Reading a Helical Interface: A Minibinder Against a Utrophin-like Protein

The target is a utrophin-like protein from Ecdysozoa, possibly one domain of a longer chain. Utrophin is best known for linking the actin cytoskeleton to the cell membrane. The binder is a minibinder of 71 residues. Every structure and every outcome here comes from computation; nothing was measured, so whether any of these designs really binds is unknown.

Target sequence: QQVDGPSATTLKYQRQKDERVDVQKKTFAKWINSQLEKVTEAPISDLFTDLQDGQKLLVLLEMLCGEKVKPERGKMRVHYLNNVNKALQILEKNNVKLVNISNNDIVDGSPKLTLGLVWSIILHWQVKDVMKDMVSVDNDNNY

Starting binder sequence: SEEEEESINGLGLDKLLAEIRSLIKEGYRKLREAKRKGASKKDIRKIKRKIKKLRKIKKEFESLEKEAENQ

The two are predicted to dock like this:
């Protein structure tokens, strides 16, 4: 009748996945907020929704690399797409290679691709001096 | 390297931590190589400093992760 629902084992698996996604989302939001605080910018509360309009991304990237870009303040999808595209262009200019991530993915709030974008930013700017200053150049650079 | 159970975690926090761990291992490999080749004390300190910085970054994200788990 009503109880065709998933087994107890399946429900536990789904809860663990949801919790892990939630932890990752919150962790990256906390990191972003620690950067935004340095320039007195209001924090985000939800990574997947609060980056969709591209405006926080542009503030973050200005703080990280100094490039000033005026965001579009409109609330139509085209404004969001343009802002995120500007952010992606800054990343490309800084040699951050993004695989299979488009402005549409970010505006759509794709969990996997939003997480991928943010981790690429973190890796580049948090560890860039270590990667750039590695002296031994033995062709072991597979990152 | 090969400890993830079912599938790769994609591009999220787990992948970020794995990349940092990989860079730390590479740092120790380069430290051993530098010592074996008789690198200067200055060069050895530079490598050690980079390893220390990577460990600090790893700890920062682990702390943020723990905070997120407690919310």
């Amino acid at each position: 009748q009503q109880v065709d629902g998933p087994s107890a084992t399946t429900l536990k698996y789904q809860r663990q996945k949801d919790e892990r996604v939630d932890v990752q989302k919150k962790t990256f939001a906390k990191w972003i907020n620690s950067q935004l605080e340095k320039v007195t910018e209001a924090p985000i509360s939800d990574l997947f929704t609060d980056l969709q309009d591209g405006q926080k991304l542009l503030v973050l990237l200005e703080m990280l690399c100094g490039e000033k870009v005026k965001p579009e303040r409109g609330k139509m999808r085209v404004h969001y797409l343009n802002n995120v595209n500007k952010a992606l262009q800054i990343l490309e200019k800084n040699n951050v290679k993004l695989v299979n991530i488009s402005n549409n993915d970010i505006v759509d709030g794709s969990p996997k691709l939003t997480l991928g974008l943010v981790w690429s930013i973190i890796l580049h700017w948090q560890v860039k001096d270590v990667m750039k200053d590695m002296v031994s150049v033995d062709n072991d650079n597979n990152y | 390297s090969e400890e993830e159970e079912e599938s790769i975690n994609g591009l999220g926090l787990d992948k970020l931590l794995a990349e940092i761990r990989s860079l730390i291992k590479e740092g120790y490999r380069k430290l051993r190589e530098a010592k074996r080749k008789g690198a200067s004390k200055k060069d050895i300190r530079k490598i050690k400093r980079k390893i220390k910085k990577l460990r600090k970054i790893k700890k920062e994200f682990e702390s943020l992760e723990k905070e997120a788990e407690n919310q």

The site is mostly helical. One stretch of the target, from Y13 to S34, offers greasy residues (V23, F28, W31) among charged ones (R20, K26, K30). A second, from L115 to M131, adds W119, I122, L123 and V127, and a loop beyond it carries the acidic D133 and D138. In the starting model, binder helices 2 and 3 do most of the work. Binder L13, L16 and F61 cover the greasy middle, while binder D14, K50, E65 and E67 form salt bridges around it. Each candidate below is built on the best design so far and compared with it.

1. Problem: The first candidate carries two edits, L13P and L23F, both in binder helix 2. L13 packs against the target's Q24, T27 and F28 and makes a backbone hydrogen bond to Q24. L23 has no steady target contact. In a hypothetical where the starting design acquires both edits, which direction would binding move? Solution: Probably nowhere; predicted binding stays flat, and the start remains the best design so far. P13 keeps its packing but loses the backbone hydrogen bond, while F23 now reaches the target's V127 and M131. Contacts from I57 to Q126 and from E65 to R20 also disappear. Gains and losses may offset each other, but the pair can't be separated here.

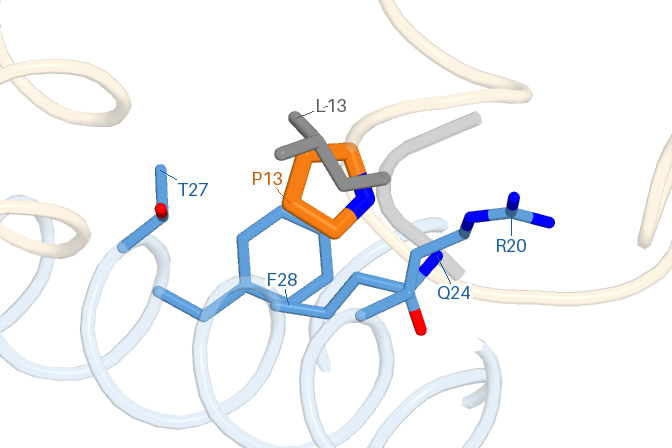
Close-up of L13P, with the old side chain in gray, the new one in orange and the target's R20, Q24, T27 and F28 in blue. Each close-up shows one of several predicted models, with close polar atoms joined by dashes; some don't hold up in repeat predictions, and the text doesn't count them.

2. Problem: The next candidate has the edit D14N. Binder D14, in helix 2, forms a salt bridge with the target's R20. Is D14N harmful or helpful to the complex with the target? Solution: Neither; it is predicted to be roughly neutral, and the start is kept. N14 only grazes the target's Q24, and the separate salt bridge from binder E65 to R20 is lost too. Asparagine carries no charge, so losing the D14 bridge is expected. Why the loss costs so little is not clear from the contacts.

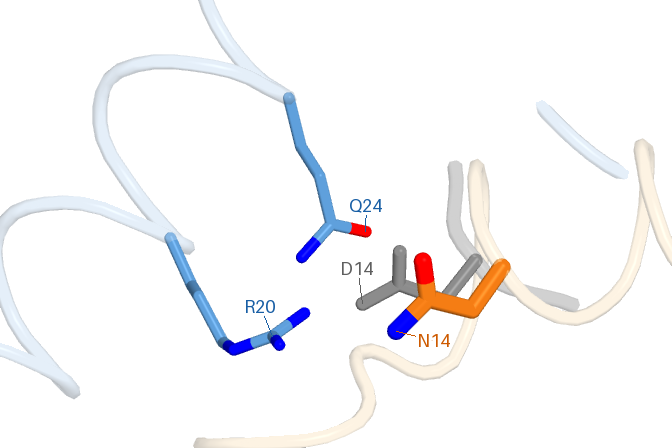
Close-up of D14N with the target's R20 and Q24.

3. Problem: This candidate has the edit L16Y. Binder L16, in the middle of helix 2, packs against the target's W119, I122 and L123. Is binding to the target enhanced by the L16Y variant? Solution: No, it is predicted to be greatly diminished, and the edit is dropped. The model no longer settles on a trustworthy placement for Y16, so there are no new contacts to read. A likely reason is that tyrosine is bulkier than leucine and brings a polar hydroxyl to a greasy patch.

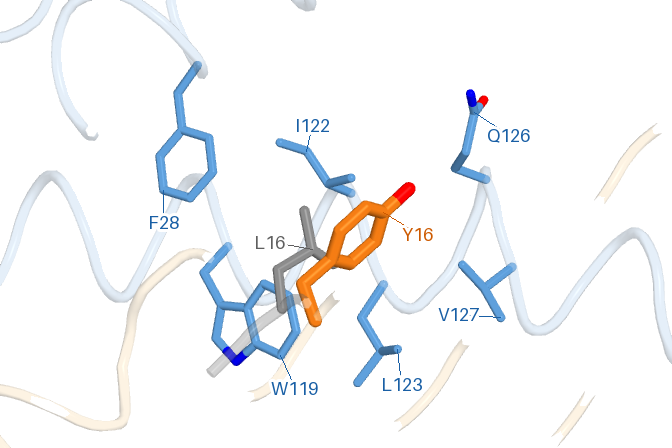
Close-up of L16Y with the target's F28, W119, I122, L123, Q126 and V127.

4. Problem: The candidate has the edit F61S. Binder F61, in helix 3, packs against the target's F28, W31 and I122. Explain what F61S does to the binding of the binder. Solution: It is expected to impair binding severely, and the start stays in place. Again the model gives no reliable position for the new residue. Serine is small and polar, so it probably cannot replace the greasy surface that phenylalanine offered.

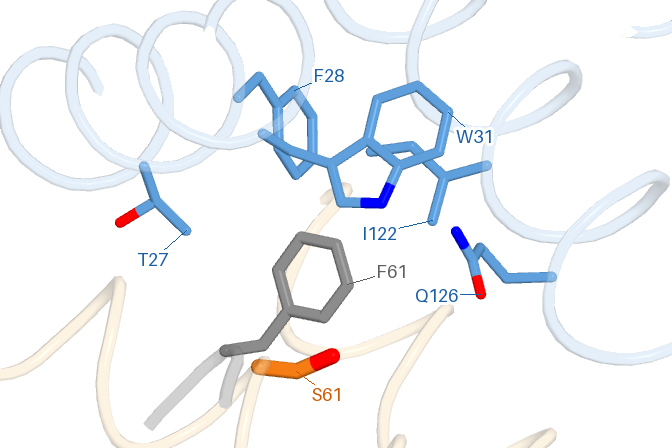
Close-up of F61S with the target's T27, F28, W31, I122 and Q126.

5. Problem: The same position is edited again, now as F61Q. The old residue is still F61, against the target's F28, W31 and I122. In a hypothetical where the best design so far acquires F61Q, which direction would binding move? Solution: Downward, most likely, and the edit is not kept. Q61 forms a hydrogen bond to the target's Q126. Elsewhere, K50 gains a hydrogen bond to the backbone of D133, and I57 now packs on V127. These gains do not seem to repay the lost packing, perhaps because glutamine is polar where the neighbors are greasy.

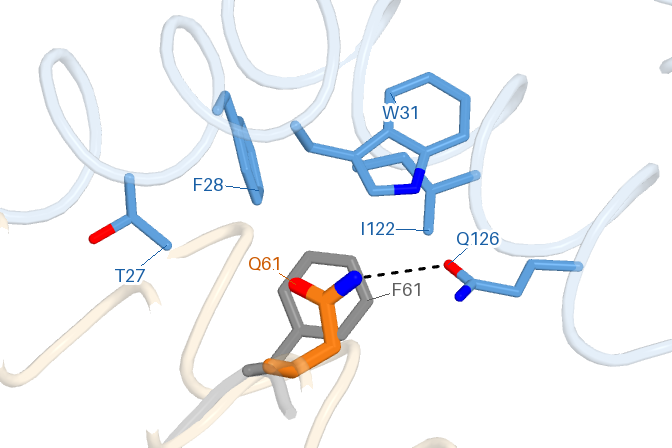
Close-up of F61Q with the target's T27, F28, W31, I122 and Q126.

6. Problem: The candidate has the edit L11G. Binder L11 sits in the loop before helix 2 and packs against the target's G116 and W119. Is L11G harmful or helpful to the complex with the target? Solution: Helpful, by prediction, and L11G is carried forward as part of the new best design so far. G11 itself has no steady target contact. Elsewhere, binder N9 now meets K112 and binder I47 meets V137. Those distant gains may contribute, but the contacts do not fully explain the improvement.

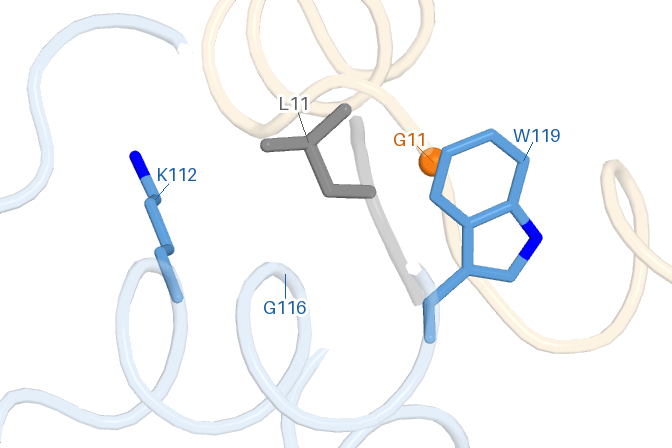
Close-up of L11G with the target's K112, G116 and W119.

7. Problem: The candidate has the edit L13M. Binder L13 holds its backbone hydrogen bond to the target's Q24 and packs on Q24, T27 and F28. Is binding to the target enhanced by the L13M variant? Solution: No, it is predicted to be diminished, and L13 stays. M13 keeps the same packing partners and the same backbone hydrogen bond. The listed contacts therefore do not explain the drop.

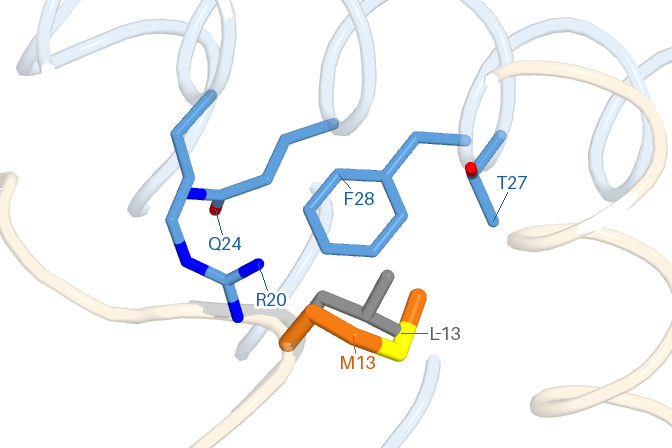
Close-up of L13M with the target's R20, Q24, T27 and F28.

8. Problem: The candidate has the edit E65V. In the best design so far, binder E65, in helix 3, makes only slight contact with the target's V23 and T27. Explain what E65V does to the binding of the binder. Solution: It is predicted to impair binding, and E65 is retained. V65 touches the same two residues just as lightly, while the contacts of N9 with K112 and I47 with V137 vanish. Valine removes a negative charge from a region near the target's positive R20, which may be part of the cost.

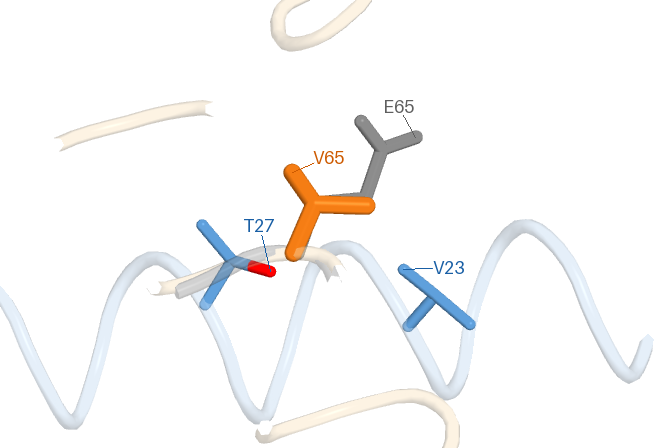
Close-up of E65V with the target's V23 and T27.

9. Problem: The candidate has the edit L13F. Binder L13 again offers packing on the target's Q24, T27 and F28, plus the backbone hydrogen bond to Q24. In a hypothetical where the best design so far acquires L13F, which direction would binding move? Solution: Downward, most likely, so the leucine remains. F13 preserves every one of those contacts, though binder N9 loses K112. Phenylalanine is larger than leucine and may fit less comfortably, but the contacts do not show this directly.

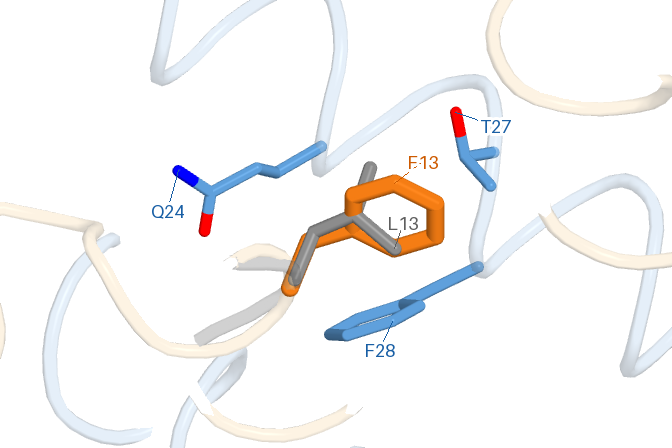
Close-up of L13F with the target's Q24, T27 and F28.

10. Problem: The candidate has the edit L64W. Binder L64, in helix 3, packs on the target's K30 and W31. Is L64W harmful or helpful to the complex with the target? Solution: Helpful, according to the prediction, and W64 joins G11 in the new best design so far. W64 keeps K30 and W31 and adds T27 and S34, while F61 gains T27. There are losses as well: N9 from K112, L16 from W119 and I47 from V137. Tryptophan's large aromatic surface likely covers more of the target here.

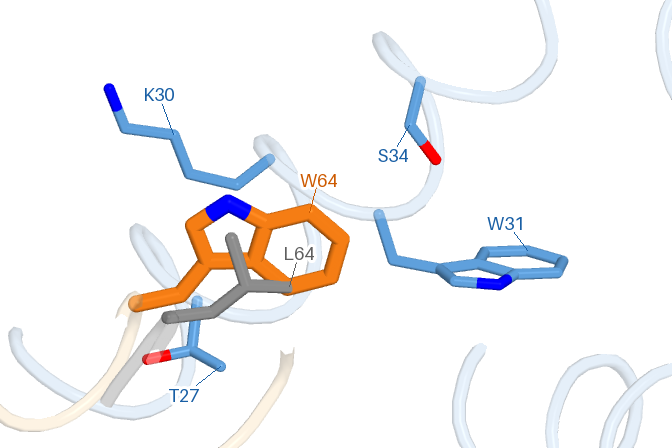
Close-up of L64W with the target's T27, K30, W31 and S34.

11. Problem: The candidate has the edit E65Y. Binder E65 still makes only light contact with the target's V23 and T27. Is binding to the target enhanced by the E65Y variant? Solution: No, the model expects it to be diminished, and E65 stays. Y65 actually packs more firmly on V23. As with valine, the negative charge near R20 is gone, which is one possible reason that the extra packing does not help.

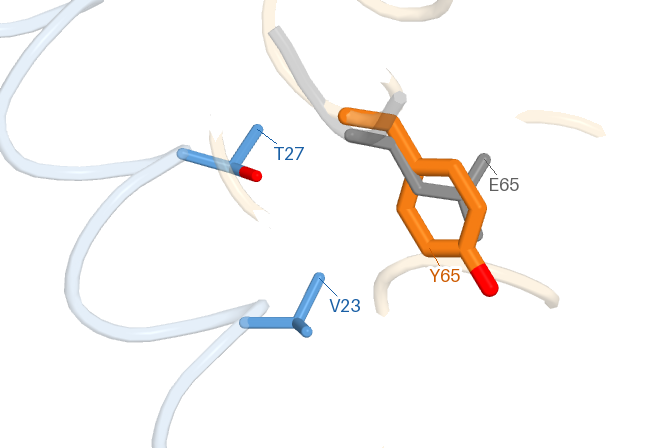
Close-up of E65Y with the target's V23 and T27.

12. Problem: L16Y returns, now on a background with G11 and W64. Here binder L16 packs on the target's I122 and L123. Explain what L16Y does to the binding of the binder. Solution: It is again predicted to impair binding, and L16 is kept. This time Y16 has a readable position, packing on W119, I122 and V127 but no longer on L123. More bulk and a polar hydroxyl among greasy neighbors remain a plausible explanation.

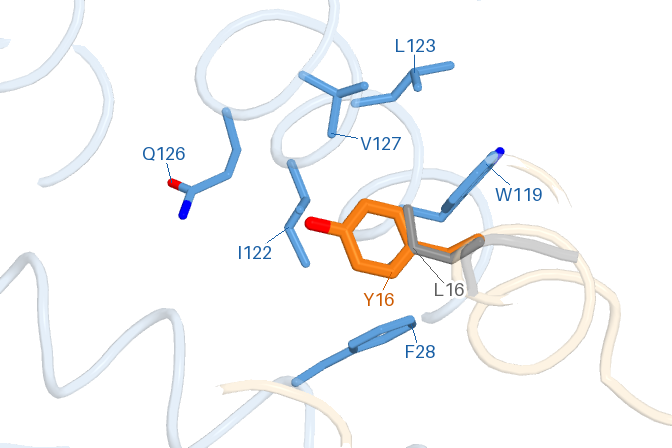
Close-up of L16Y with the target's F28, W119, I122, L123, Q126 and V127.

13. Problem: This candidate carries two edits in binder helix 2, G12A and L23F. G12 makes a backbone hydrogen bond to the target's W119, and L23 packs on V127 and M131. In a hypothetical where the best design so far acquires both, which direction would binding move? Solution: Upward, most likely, and by a large margin; both edits are carried forward. A12 makes backbone hydrogen bonds to Q24 and W119 and packs on F28, L115 and W119. F23 adds K128 to its packing, L16 regains W119, and F61 loses T27. Both new side chains offer more nonpolar surface, which probably helps, but the credit cannot be divided between them.

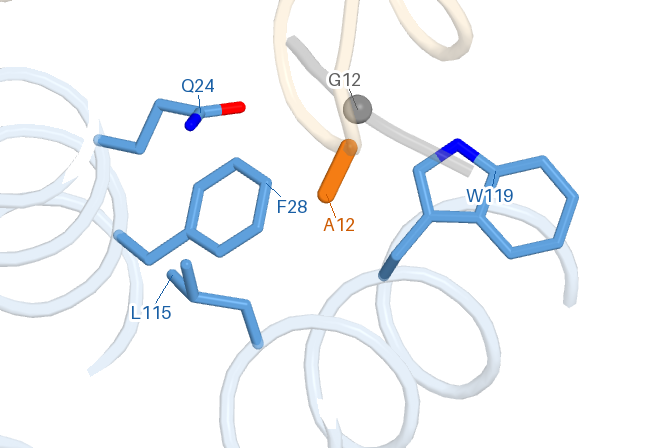
Close-up of G12A with the target's Q24, F28, L115 and W119.

14. Problem: The candidate carries E19Q and Q71D. Binder E19, in helix 2, packs on the target's L123, and Q71, in the tail, only skims K26. Is this pair harmful or helpful to the complex with the target? Solution: Neither; it is predicted to be roughly neutral, so the best design so far is unchanged. Q19 still packs on L123, and D71 still skims K26. With the contacts preserved, little change is unsurprising.

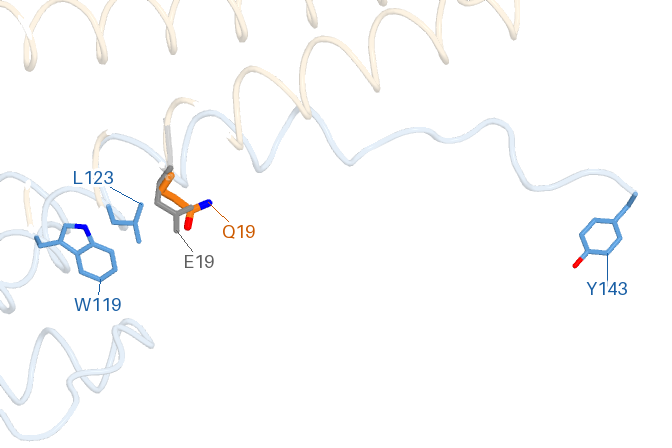
Close-up of E19Q with the target's W119, L123 and Y143.

15. Problem: The candidate has the edit S1N, at the very start of the binder, where S1 has no steady target contact. Is binding to the target enhanced by the S1N variant? Solution: No, it is essentially unaltered in the prediction, and S1 stays. N1 has no steady contact either, so the edit probably lies too far from the interface to matter.

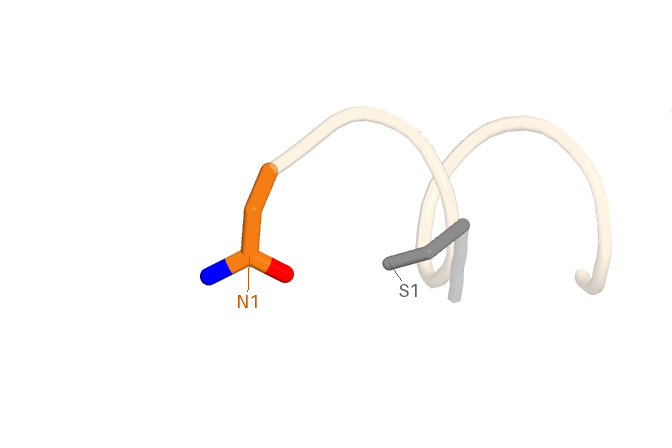
Close-up of S1N, with the old binder laid onto the new pose and no target residue close enough to be drawn.

16. Problem: E19Q now comes alone. Binder E19 packs on the target's L123. Explain what E19Q does to the binding of the binder. Solution: It is predicted to leave binding about unchanged, and E19 is retained. Q19 keeps L123, although the salt bridge between binder K30 and the target's D138 drops out of the model. The two side chains are similar in size, which may be why the packing survives.

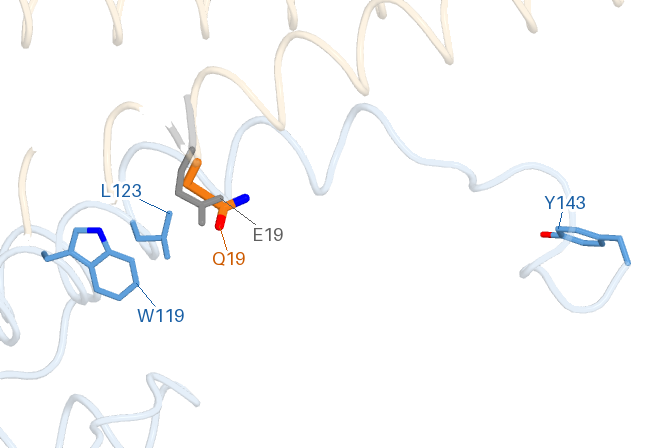
Close-up of E19Q with the target's W119, L123 and Y143.

17. Problem: The candidate has the edit F61D. Binder F61 packs on the target's F28, W31 and I122. In a hypothetical where the best design so far acquires F61D, which direction would binding move? Solution: Downward, most likely, and steeply, so F61 stays. D61 has only faint contact with T27 and Q126, while L16 loses W119 and W64 loses T27. A charged side chain is a poor substitute for an aromatic one on a greasy surface, which likely explains much of the fall.

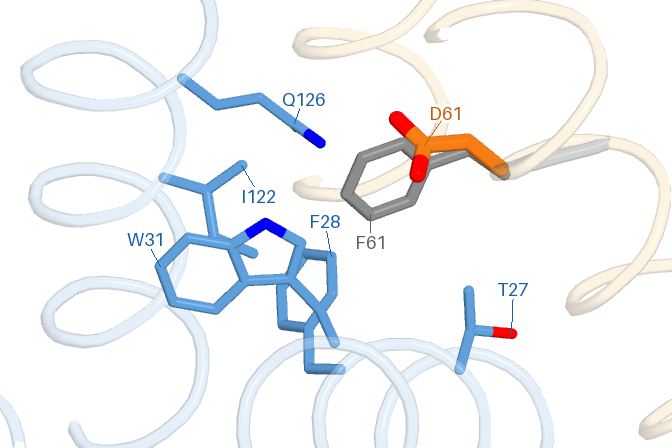
Close-up of F61D with the target's T27, F28, W31, I122 and Q126.

The overall best is therefore the design from candidate 13, which differs from the start by L11G, G12A, L23F and L64W. It is predicted to bind far better than the start.

Final binder sequence: SEEEEESINGGALDKLLAEIRSFIKEGYRKLREAKRKGASKKDIRKIKRKIKKLRKIKKEFESWEKEAENQ

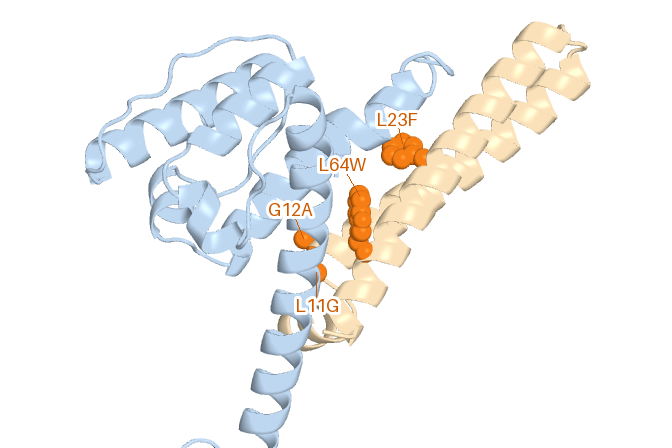
The whole final complex, with the target in pale blue, the binder in pale orange and the side chains that differ from the start as orange spheres.

What does this target want from a binder? The predictions favor a greasy core with charges around it. At binder position 61, they favor phenylalanine against the target's F28, W31 and I122; serine, glutamine and aspartate all fare worse, so polar or charged groups are best avoided there. At position 16, leucine suits W119, I122 and L123, and tyrosine loses on both backgrounds tried. At position 13, leucine is preferred to methionine and phenylalanine, for reasons the contacts leave open; proline was tried only alongside L23F, with a flat result.

At position 64, a broad aromatic side chain is favored, with tryptophan reaching T27, K30, W31 and S34. Alanine at 12 and phenylalanine at 23 are favored as a pair, since neither was tested alone on that background. Glycine is preferred to leucine at 11, though the reason is uncertain.

Around the core, charge should complement the target. Glutamate at 65 is favored over valine and tyrosine, and in the final model it pairs with R20. D14 also pairs with R20, yet its loss looked nearly neutral in the starting design, so that bridge may not be essential. Binder K30 and K50 face the acidic D138 and D133, a sensible match that no edit tested directly. Positions 1 and 19 appear tolerant of the changes tried, and so offer little leverage.